The starting design was a minibinder of 86 residues, built from two helices, and it had no confident placement on its target, an ESAT-6-like protein from Actinoplanes. All structures and outcomes here came from a structural model and remain unverified by experiment.

Target sequence: MANDGVLLVNFESLRGAGANIAKAISSLQQQLSDLERDSKRLVESWDGEAQAAYYARQEVWRSSANDLTNILQNIKSAVDQSADDYVNTEKQATARFQ

Starting design: MARRLLRAFRKVIRQALEILDAFMDDQAEVFARFEELQEGDSDSSDSAEELSRLVEYFYESFEDNKGKLEKIARFVERAFEEEEEE

In silico complex, binder last:
């Protein structure tokens, strides 16, 4: 059981989590776009019923990927905000600005 | 302060993992549909086989991304548990 980092209070660890989230978003979006592009040529020769069924499924994948992207961006924003709050607290402020 | 951050992470990461799990459930339905196309039309059968390989590749990338998010979720949950117990 390897445990490289025990504490998340480290400022750099919060930034690192944000970077990993950004990579996950980029990878997911790129892979889905590649699938959509490559599948288009394969499916265009299908009859209308089969083609429509596949595009309906692909639309579900795209909608889910968009929802995931929004959620992950919210996580990244929360990390950035918390890092800023941490720095302001150390600058002698004993209370948050909120 | 750290507790509010950790709770926010936990909530949103769980939502992300639920979306990823739904992708896994979806794969079985896609492959069942491809099998139907393979039985009904030889032109569609060739396309369905090739599309099946593309979807399998996407699924593998999808699992890799899920693994990365699960590591982040464990990291956040450990920090949250240590803060509460200490």
């Amino acid at each position: 059981m390897a445990n490289d980092g025990v504490l998340l209070v480290n400022f750099e660890s919060l930034r690192g989590a944000g970077a990993n989230i950004a990579k996950a978003i980029s990878s997911l979006q790129q892979q889905l776009s590649d699938l959509e592009r490559d599948s288009k040529r394969l499916v265009e020769s299908w009859d209308g019923e089969a083609q429509a069924a596949y595009y309906a499924r692909q639309e579900v994948w795209r909608s889910s990927a968009n929802d995931l992207t929004n959620i992950l961006q919210n996580i990244k924003s929360a990390v950035d905000q918390s890092a800023d709050d941490y720095v302001n607290t150390e600058k002698q402020a004993t209370a948050r600005f909120q | 302060m750290a507790r509010r951050l950790l709770r926010a992470f936990r909530k949103v990461i769980r939502q992300a993992l639920e979306i990823l799990d739904a992708f896994m459930d979806d794969q079985a339905e896609v492959f069942a549909r491809f099998e139907e196309l393979q039985e009904g039309d030889s032109d569609s059968s060739d396309s369905a086989e090739e599309l099946s390989r593309l979807v399998e590749y996407f699924y593998e990338s999808f699992e890799d991304n899920k693994g990365k998010l699960e590591k982040i979720a464990r990291f956040v949950e450990r920090a949250f548990e240590e803060e509460e117990e200490e």

Every substitution was made in the binder, on the best design so far, called the current lead.

Owing to Arg3Leu, Leu37Arg and Asn65Leu, the complex was predicted to be about as strong as before. In this mutant, Leu65 rested on target Ile21 and Ile25, Arg37 met target Ala50, and Leu3 found no lasting partner. These contacts brought no net benefit, and the starting design remained the current lead.

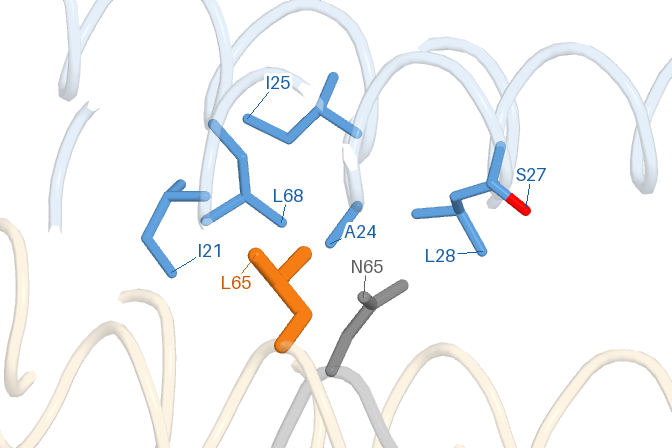
Asn65Leu near target Ile21, Ile25 and Leu28, with the old side chain in gray, the new one in orange and target residues in blue. Each close-up shows one of several predicted models, with close polar atoms joined by dashes; the description keeps to bonds found in a majority of the models.

The binder was altered by Tyr57Gly, and its predicted grip was thereby tightened. The design now had a confident placement and became the current lead. Gly57 itself made no stable contact, so perhaps the bulky tyrosine had obstructed docking.

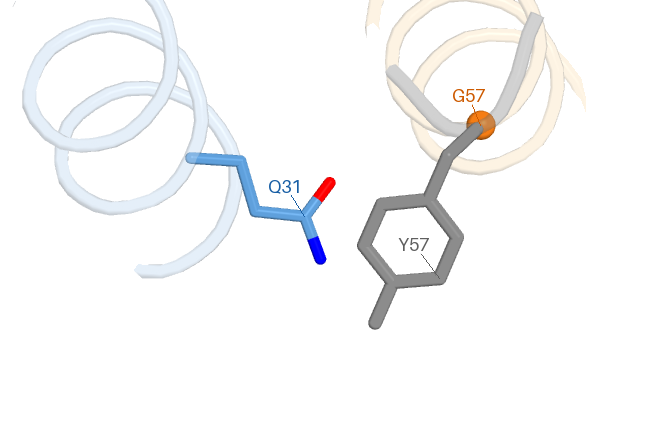
Tyr57Gly beside target Gln31.

The Glu50His mutant seemed, in the model, to bind far less strongly than the current lead. Glu50, in the second helix, had lain against target Leu42; with histidine, the binder lost its confident placement. A short, rigid ring may be a poor replacement for a flexible, acidic chain here.

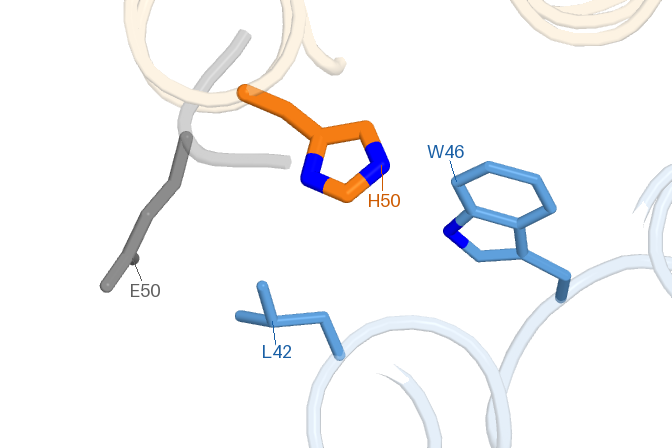
Glu50His, laid onto the earlier design's pose, near target Leu42 and Trp46.

Next came Ala16Val, Glu50Ala and Ser61Ala, and the predicted verdict was a large loss. Ala16 had grazed target Leu68 and Ile71, Glu50 had met target Leu42, and Ser61 had hydrogen-bonded to target Gln31. The mutant could not be placed reliably. Losing Glu50 again was suspicious, but alanine at 61 also removed a hydrogen-bonding hydroxyl.

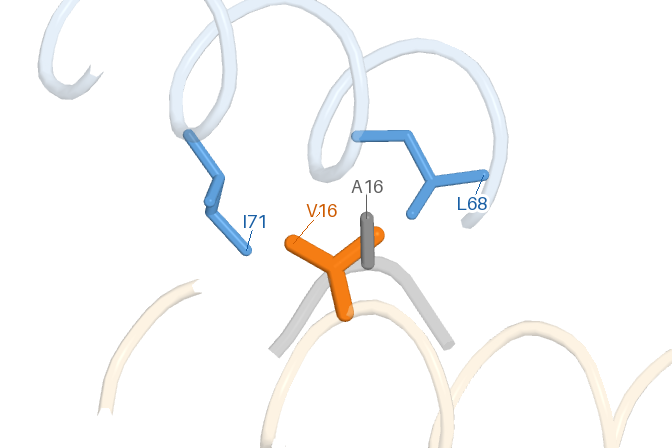
Ala16Val beside target Leu68 and Ile71.

For Arg78Gln, the prediction was that binding worsened. Arg78, late in the second helix, had no stable target partner, yet the mutant had no reliable placement. The contacts did not explain this.

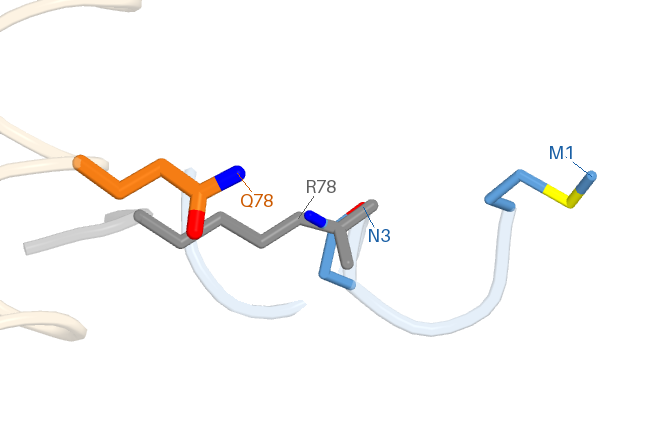
Arg78Gln near target Met1 and Asn3.

After Phe9Leu, Val12Asp, Ala22Phe and Phe75Tyr, the binder was predicted to hold on more tightly, and this mutant became the current lead. In the first helix, Leu9 kept target Ile75 and Val79 while trading Leu14 for Ala78. Asp12 kept target Ile75 but lost Ile71, and position 22 still had no partner. Phe75 had only brushed target Ser13, whereas Tyr75 lay against target Leu14 and hydrogen-bonded to the backbone of target Asn10. That added anchor plausibly helped, though no substitution was tested alone.

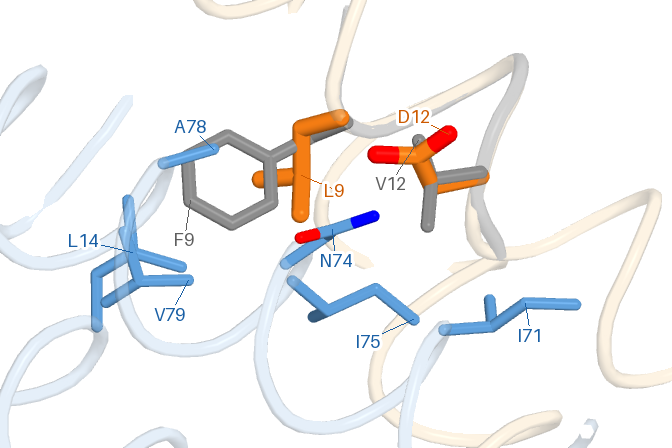
Phe9Leu and Val12Asp near target Ile71, Ile75, Ala78 and Val79, with the old binder laid onto the new pose.

Owing to Ala48Met, Glu50Gln, Phe62Tyr and Asn65Arg, the modelled complex weakened sharply, and its placement became uncertain. Ala48 had skimmed target Trp46, Asn65 had skimmed target Ala24 and Leu28, and Phe62 had nestled against target Leu28 and Leu68. Larger or more polar side chains may have fitted these surfaces badly, but Glu50 had also been replaced once more.

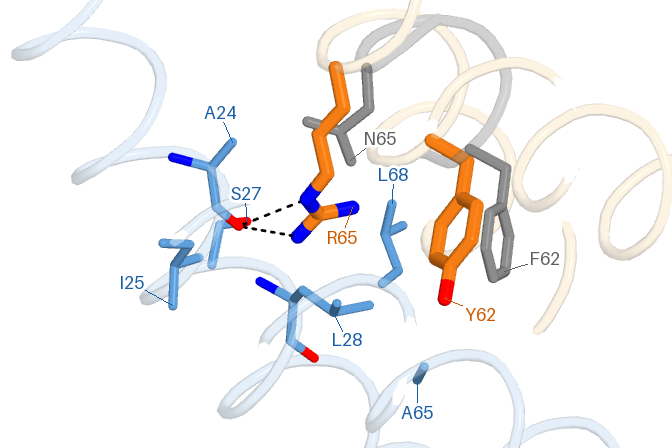
Asn65Arg and Phe62Tyr near target Ala24, Leu28 and Leu68.

The binder was changed by Ser47Leu, and its predicted grip loosened greatly. Ser47, early in the second helix, had touched target Leu42 and hydrogen-bonded to both that residue's backbone and target Trp46. Leucine's side chain cannot make such bonds, which probably explained why the mutant no longer docked convincingly.

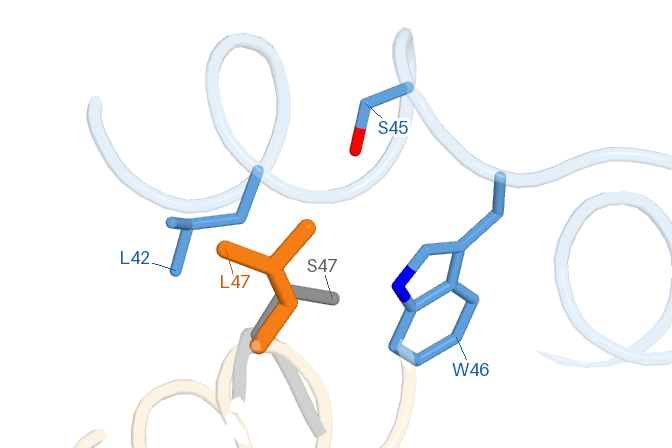
Ser47Leu beside target Leu42, Ser45 and Trp46.

The mutant carrying Phe23Leu, Ser47Glu, Tyr59Ile and Asp64Ser appeared in the model to bind far more weakly than the current lead. Leu23 kept the phenylalanine's contacts with target Trp61 and Ser64, and position 64 stayed off the interface. Glu47 still touched target Leu42 but exchanged the serine's hydrogen bonds for one to target Ser45. Ile59 lost the tyrosine's packing and hydrogen bond with target Trp61. The changes at 47 and 59 were therefore the likelier causes.

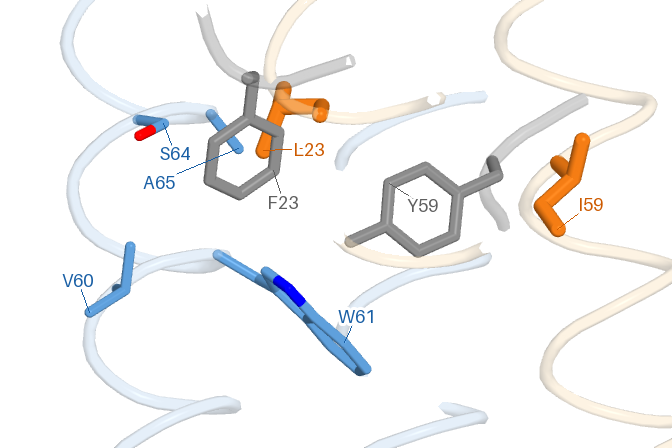
Phe23Leu and Tyr59Ile near target Val60, Trp61 and Ser64.

Next came Phe23Leu, Asp26Glu, Phe58Ile and Glu82Ile, with a predicted verdict of a heavy loss. Leu23 kept its partners, and Glu26 preserved the salt bridge to target Arg57. Ile58 kept target Leu35 and Trp61 while swapping Leu32 for Gln31, and Ile82 lost a faint touch on target Val6. Binder Tyr59 also left target Trp61, but these modest shifts did not clearly account for so large a drop.

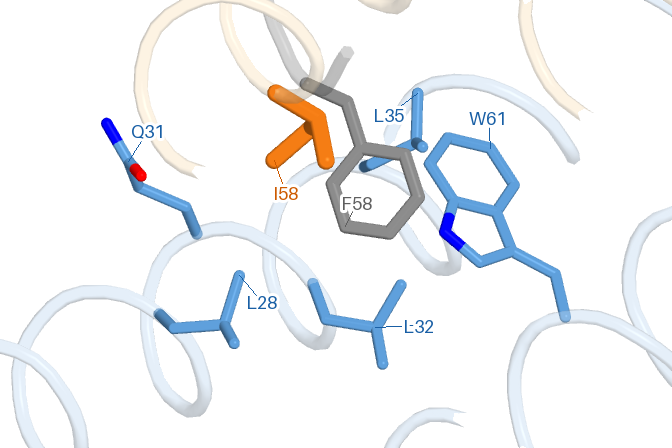
Phe58Ile among target Gln31, Leu32, Leu35 and Trp61.

With Leu6Ile, Val55Ile and Ser61Gly, predicted binding worsened markedly. Ile6 lost a marginal contact with target Ser82, and Ile55 kept target Trp61 but not Leu35. Gly61 gave up the hydrogen bond to target Gln31. Since glycine also tends to destabilize helices, it was a reasonable suspect.

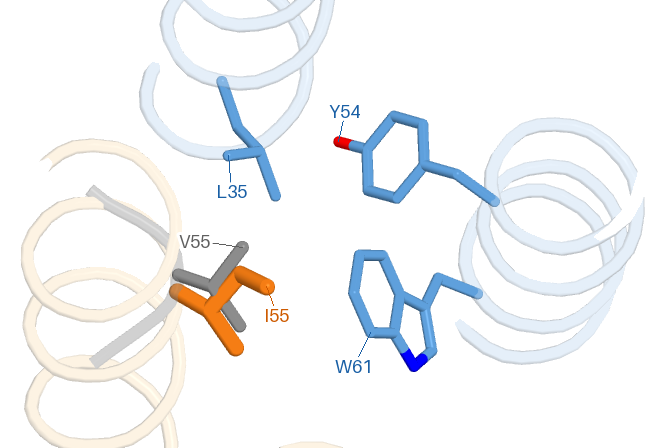
Val55Ile near target Leu35, Tyr54 and Trp61.

After Leu37Gln, Phe58Glu and Asn65Asp, the binder was expected to hold on far more loosely than the current lead. Gln37 lost the leucine's contact with target Trp46, while Asp65 grazed the same residues as before. Glu58 hydrogen-bonded to the backbone of target Leu32, but it left target Trp61 and put a charge against target Leu32 and Leu35. Stripping water from a carboxylate is costly, and one hydrogen bond may not have repaid it.

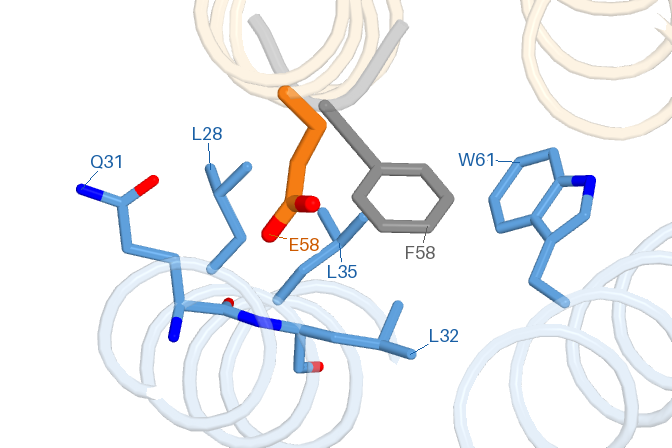
Phe58Glu among target Gln31, Leu32, Leu35 and Trp61.

Owing to Leu20Tyr, Phe23Leu and Glu82Leu, the modelled complex strengthened, making this mutant the current lead. Each position kept its target partners: Leu68 for Tyr20, Trp61 and Ser64 for Leu23, and, faintly, Val6 for Leu82. Nearby, binder Ile19, Phe22 and Asp26 gained target Ser64, Val60 and Trp61, respectively, while binder Tyr59 left Trp61. The first helix may have seated better, although similar shifts had appeared in weaker mutants. Phe23Leu had itself been in two of those, a reminder that a group's outcome says little about any one member.

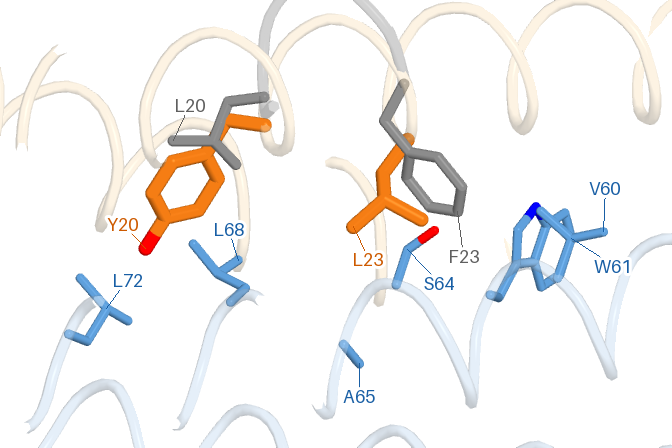
Phe23Leu and Leu20Tyr near target Trp61, Ser64 and Leu68.

The binder was altered by Leu37Arg, Phe58Ile and Glu86Gln, and its predicted grip tightened, so this mutant became the current lead. Arg37 still lay against target Trp46, and the terminal Gln86 made no lasting contact. Ile58 kept target Gln31 and Leu35 but released Leu32 and Trp61, while binder Phe31 newly settled against target Leu35, Tyr54 and Trp61. The smaller isoleucine may have made room for that ring, although it had not rescued the earlier mutant that carried it. Some contacts with target Leu42 and Trp46 were lost, including the hydrogen bond from binder Ser47 to Trp46.

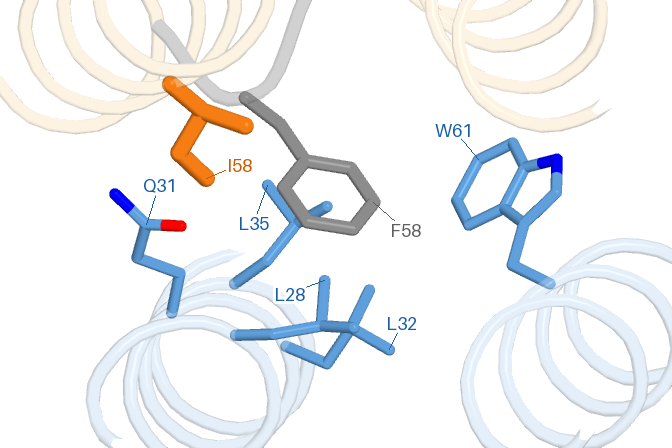
Phe58Ile beside target Gln31, Leu35 and Trp61.

The mutant with Arg37Phe, Leu54His and Tyr75His seemed, by prediction, to bind far less strongly than the current lead. Phe37 stayed on target Trp46. His54 kept target Asp34 and Leu35 but lost Asp38, and His75 hydrogen-bonded to target Asn10 while losing Ser13. Binder Val30 and Phe31 also lost aromatic partners. The polar histidines may have filled their sites less well, but neither was tested alone.

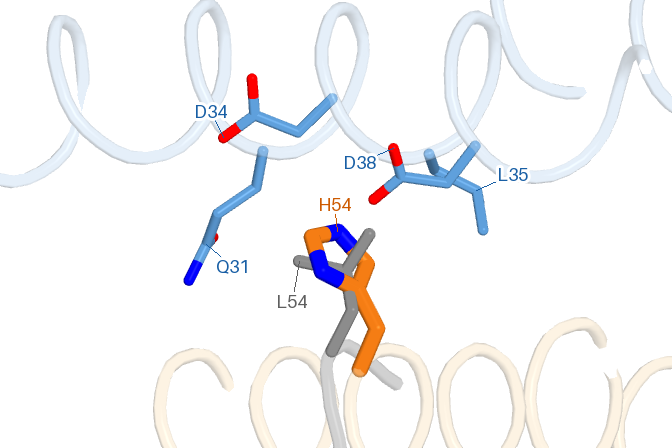
Leu54His near target Asp34, Leu35 and Asp38.

Next came Phe62Arg, and the predicted verdict was a large loss. Phe62 had covered target Leu28, whereas arginine found no stable partner. The whole binder shifted, and its Leu5, Ile13 and Phe22 lost contacts. This single substitution suggested that a hydrophobic side chain at 62 helped fix the binder's position.

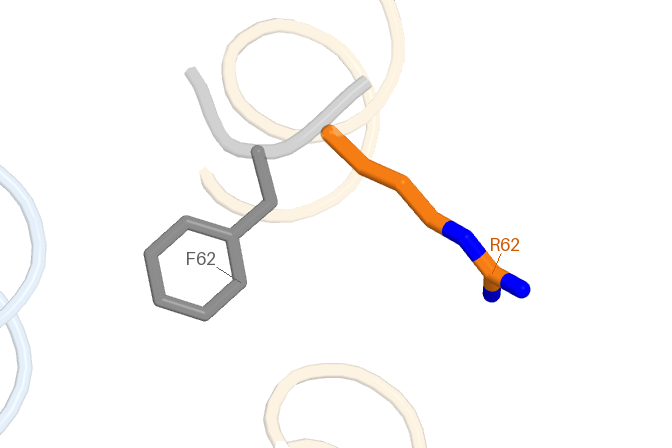
Phe62Arg, with the old binder laid onto the new pose and no target residue close enough to be drawn.

For Gln27Phe, the prediction was that binding held steady. Gln27, in the first helix, had rested on target Trp61, and phenylalanine reached target Leu35 as well. The extra contact brought no clear gain, perhaps because binder Phe31 already covered both residues, and the current lead was kept.

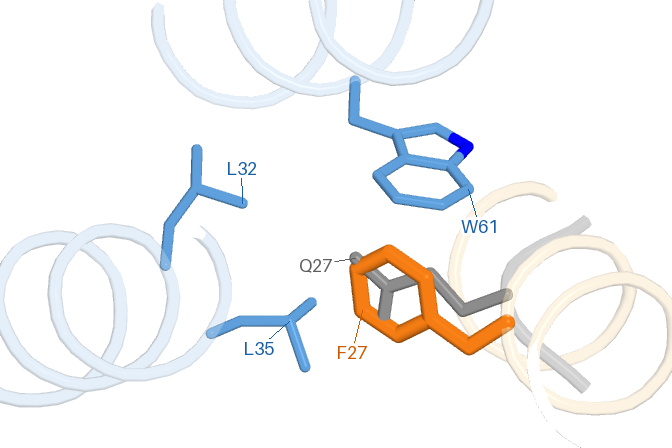
Gln27Phe near target Leu32, Leu35 and Trp61.

After Val30Leu, the binder was predicted to hold on more loosely than the current lead. Val30 had fitted against target Tyr54, Arg57 and Trp61, but leucine kept only Tyr54. Its neighbor Phe31 lost target Leu35, Tyr54 and Trp61, and binder Arg33 came near the like-charged target Arg57. One additional carbon apparently crowded a snug site.

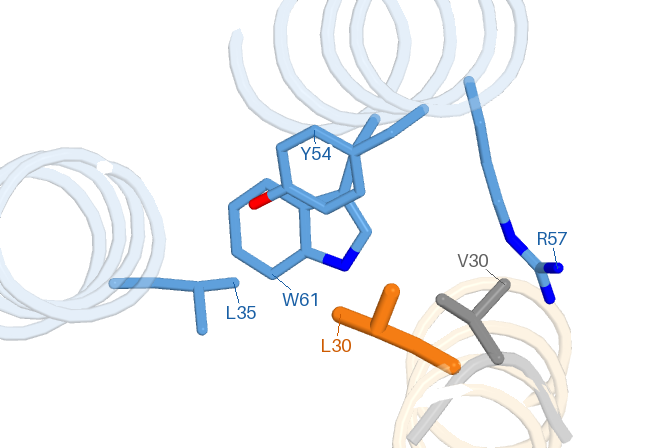
Val30Leu among target Leu35, Tyr54, Arg57 and Trp61.

Owing to Asp26Glu, Ser44His and Leu54Ile, the modelled complex weakened. Glu26 kept the salt bridge to target Arg57 but merely touched target Trp61, where aspartate had made a hydrogen bond. His44, in the binder's loop, traded a faint contact with target Leu42 for a hydrogen bond to target Ser45, and Ile54 lost target Asp34. Binder Val30 and Phe31 again lost contacts, suggesting that their packing was easily disturbed.

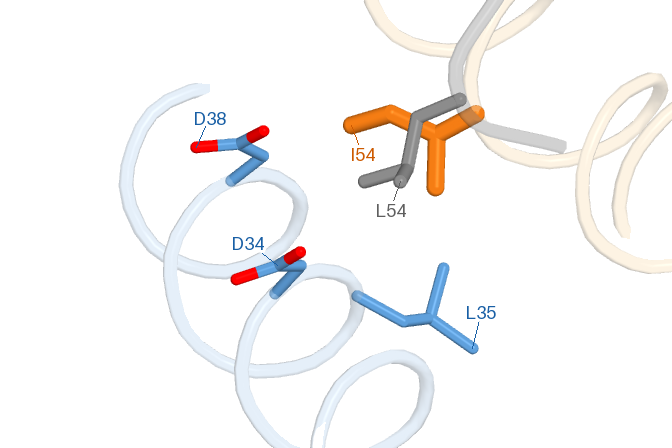
Leu54Ile near target Asp34, Leu35 and Asp38.

The best design overall was thus the one completed by Leu37Arg, Phe58Ile and Glu86Gln. It also carried Phe9Leu, Val12Asp, Leu20Tyr, Ala22Phe, Phe23Leu, Tyr57Gly, Phe75Tyr and Glu82Leu. It had a confident interface and was predicted to bind far better than the starting design.

Final design: MARRLLRALRKDIRQALEIYDFLMDDQAEVFARFEERQEGDSDSSDSAEELSRLVEGIYESFEDNKGKLEKIARYVERAFELEEEQ

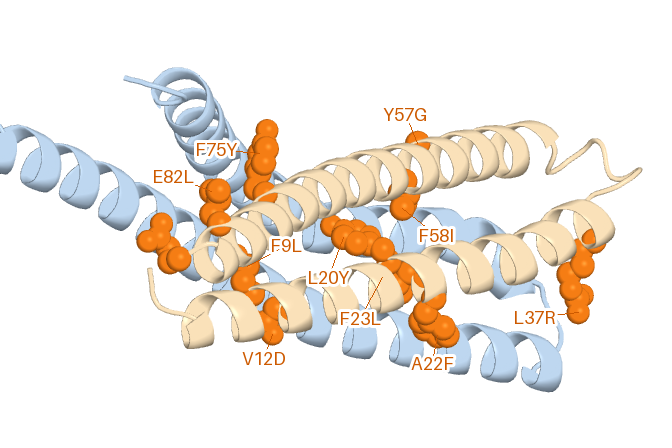
The whole final complex, with the target in pale blue, the binder in pale orange and side chains that differ from the start as orange spheres.

For this target, the predictions favored two helices laying mostly hydrophobic side chains along its helical surface. Around target Leu35, Tyr54 and Trp61, they favored a compact Val30 beside an aromatic Phe31, supported by Leu23, Phe34, Leu54 and Ile58 of the binder. Binder Phe62 covered target Leu28, Ile19 and Tyr20 covered target Leu68, and Leu9, Ile13 and Leu69 gathered around target Ile75. The favored polar anchors were binder Asp26 with target Arg57 and Trp61, Ser61 with target Gln31, Tyr75 with target Ser13, and Glu50, which ended in a salt bridge with target Arg41.

Single substitutions argued for keeping the binder's Ser47, Glu50 and Arg78 and for glycine over tyrosine at 57, and against extra length at 30 or a charge at 62. Grouped substitutions suggested, less firmly, avoiding a charge at 58 or losing the hydroxyl at 61. Overall, the predictions favored side chains that fitted without displacing their neighbors over ones that simply added contact.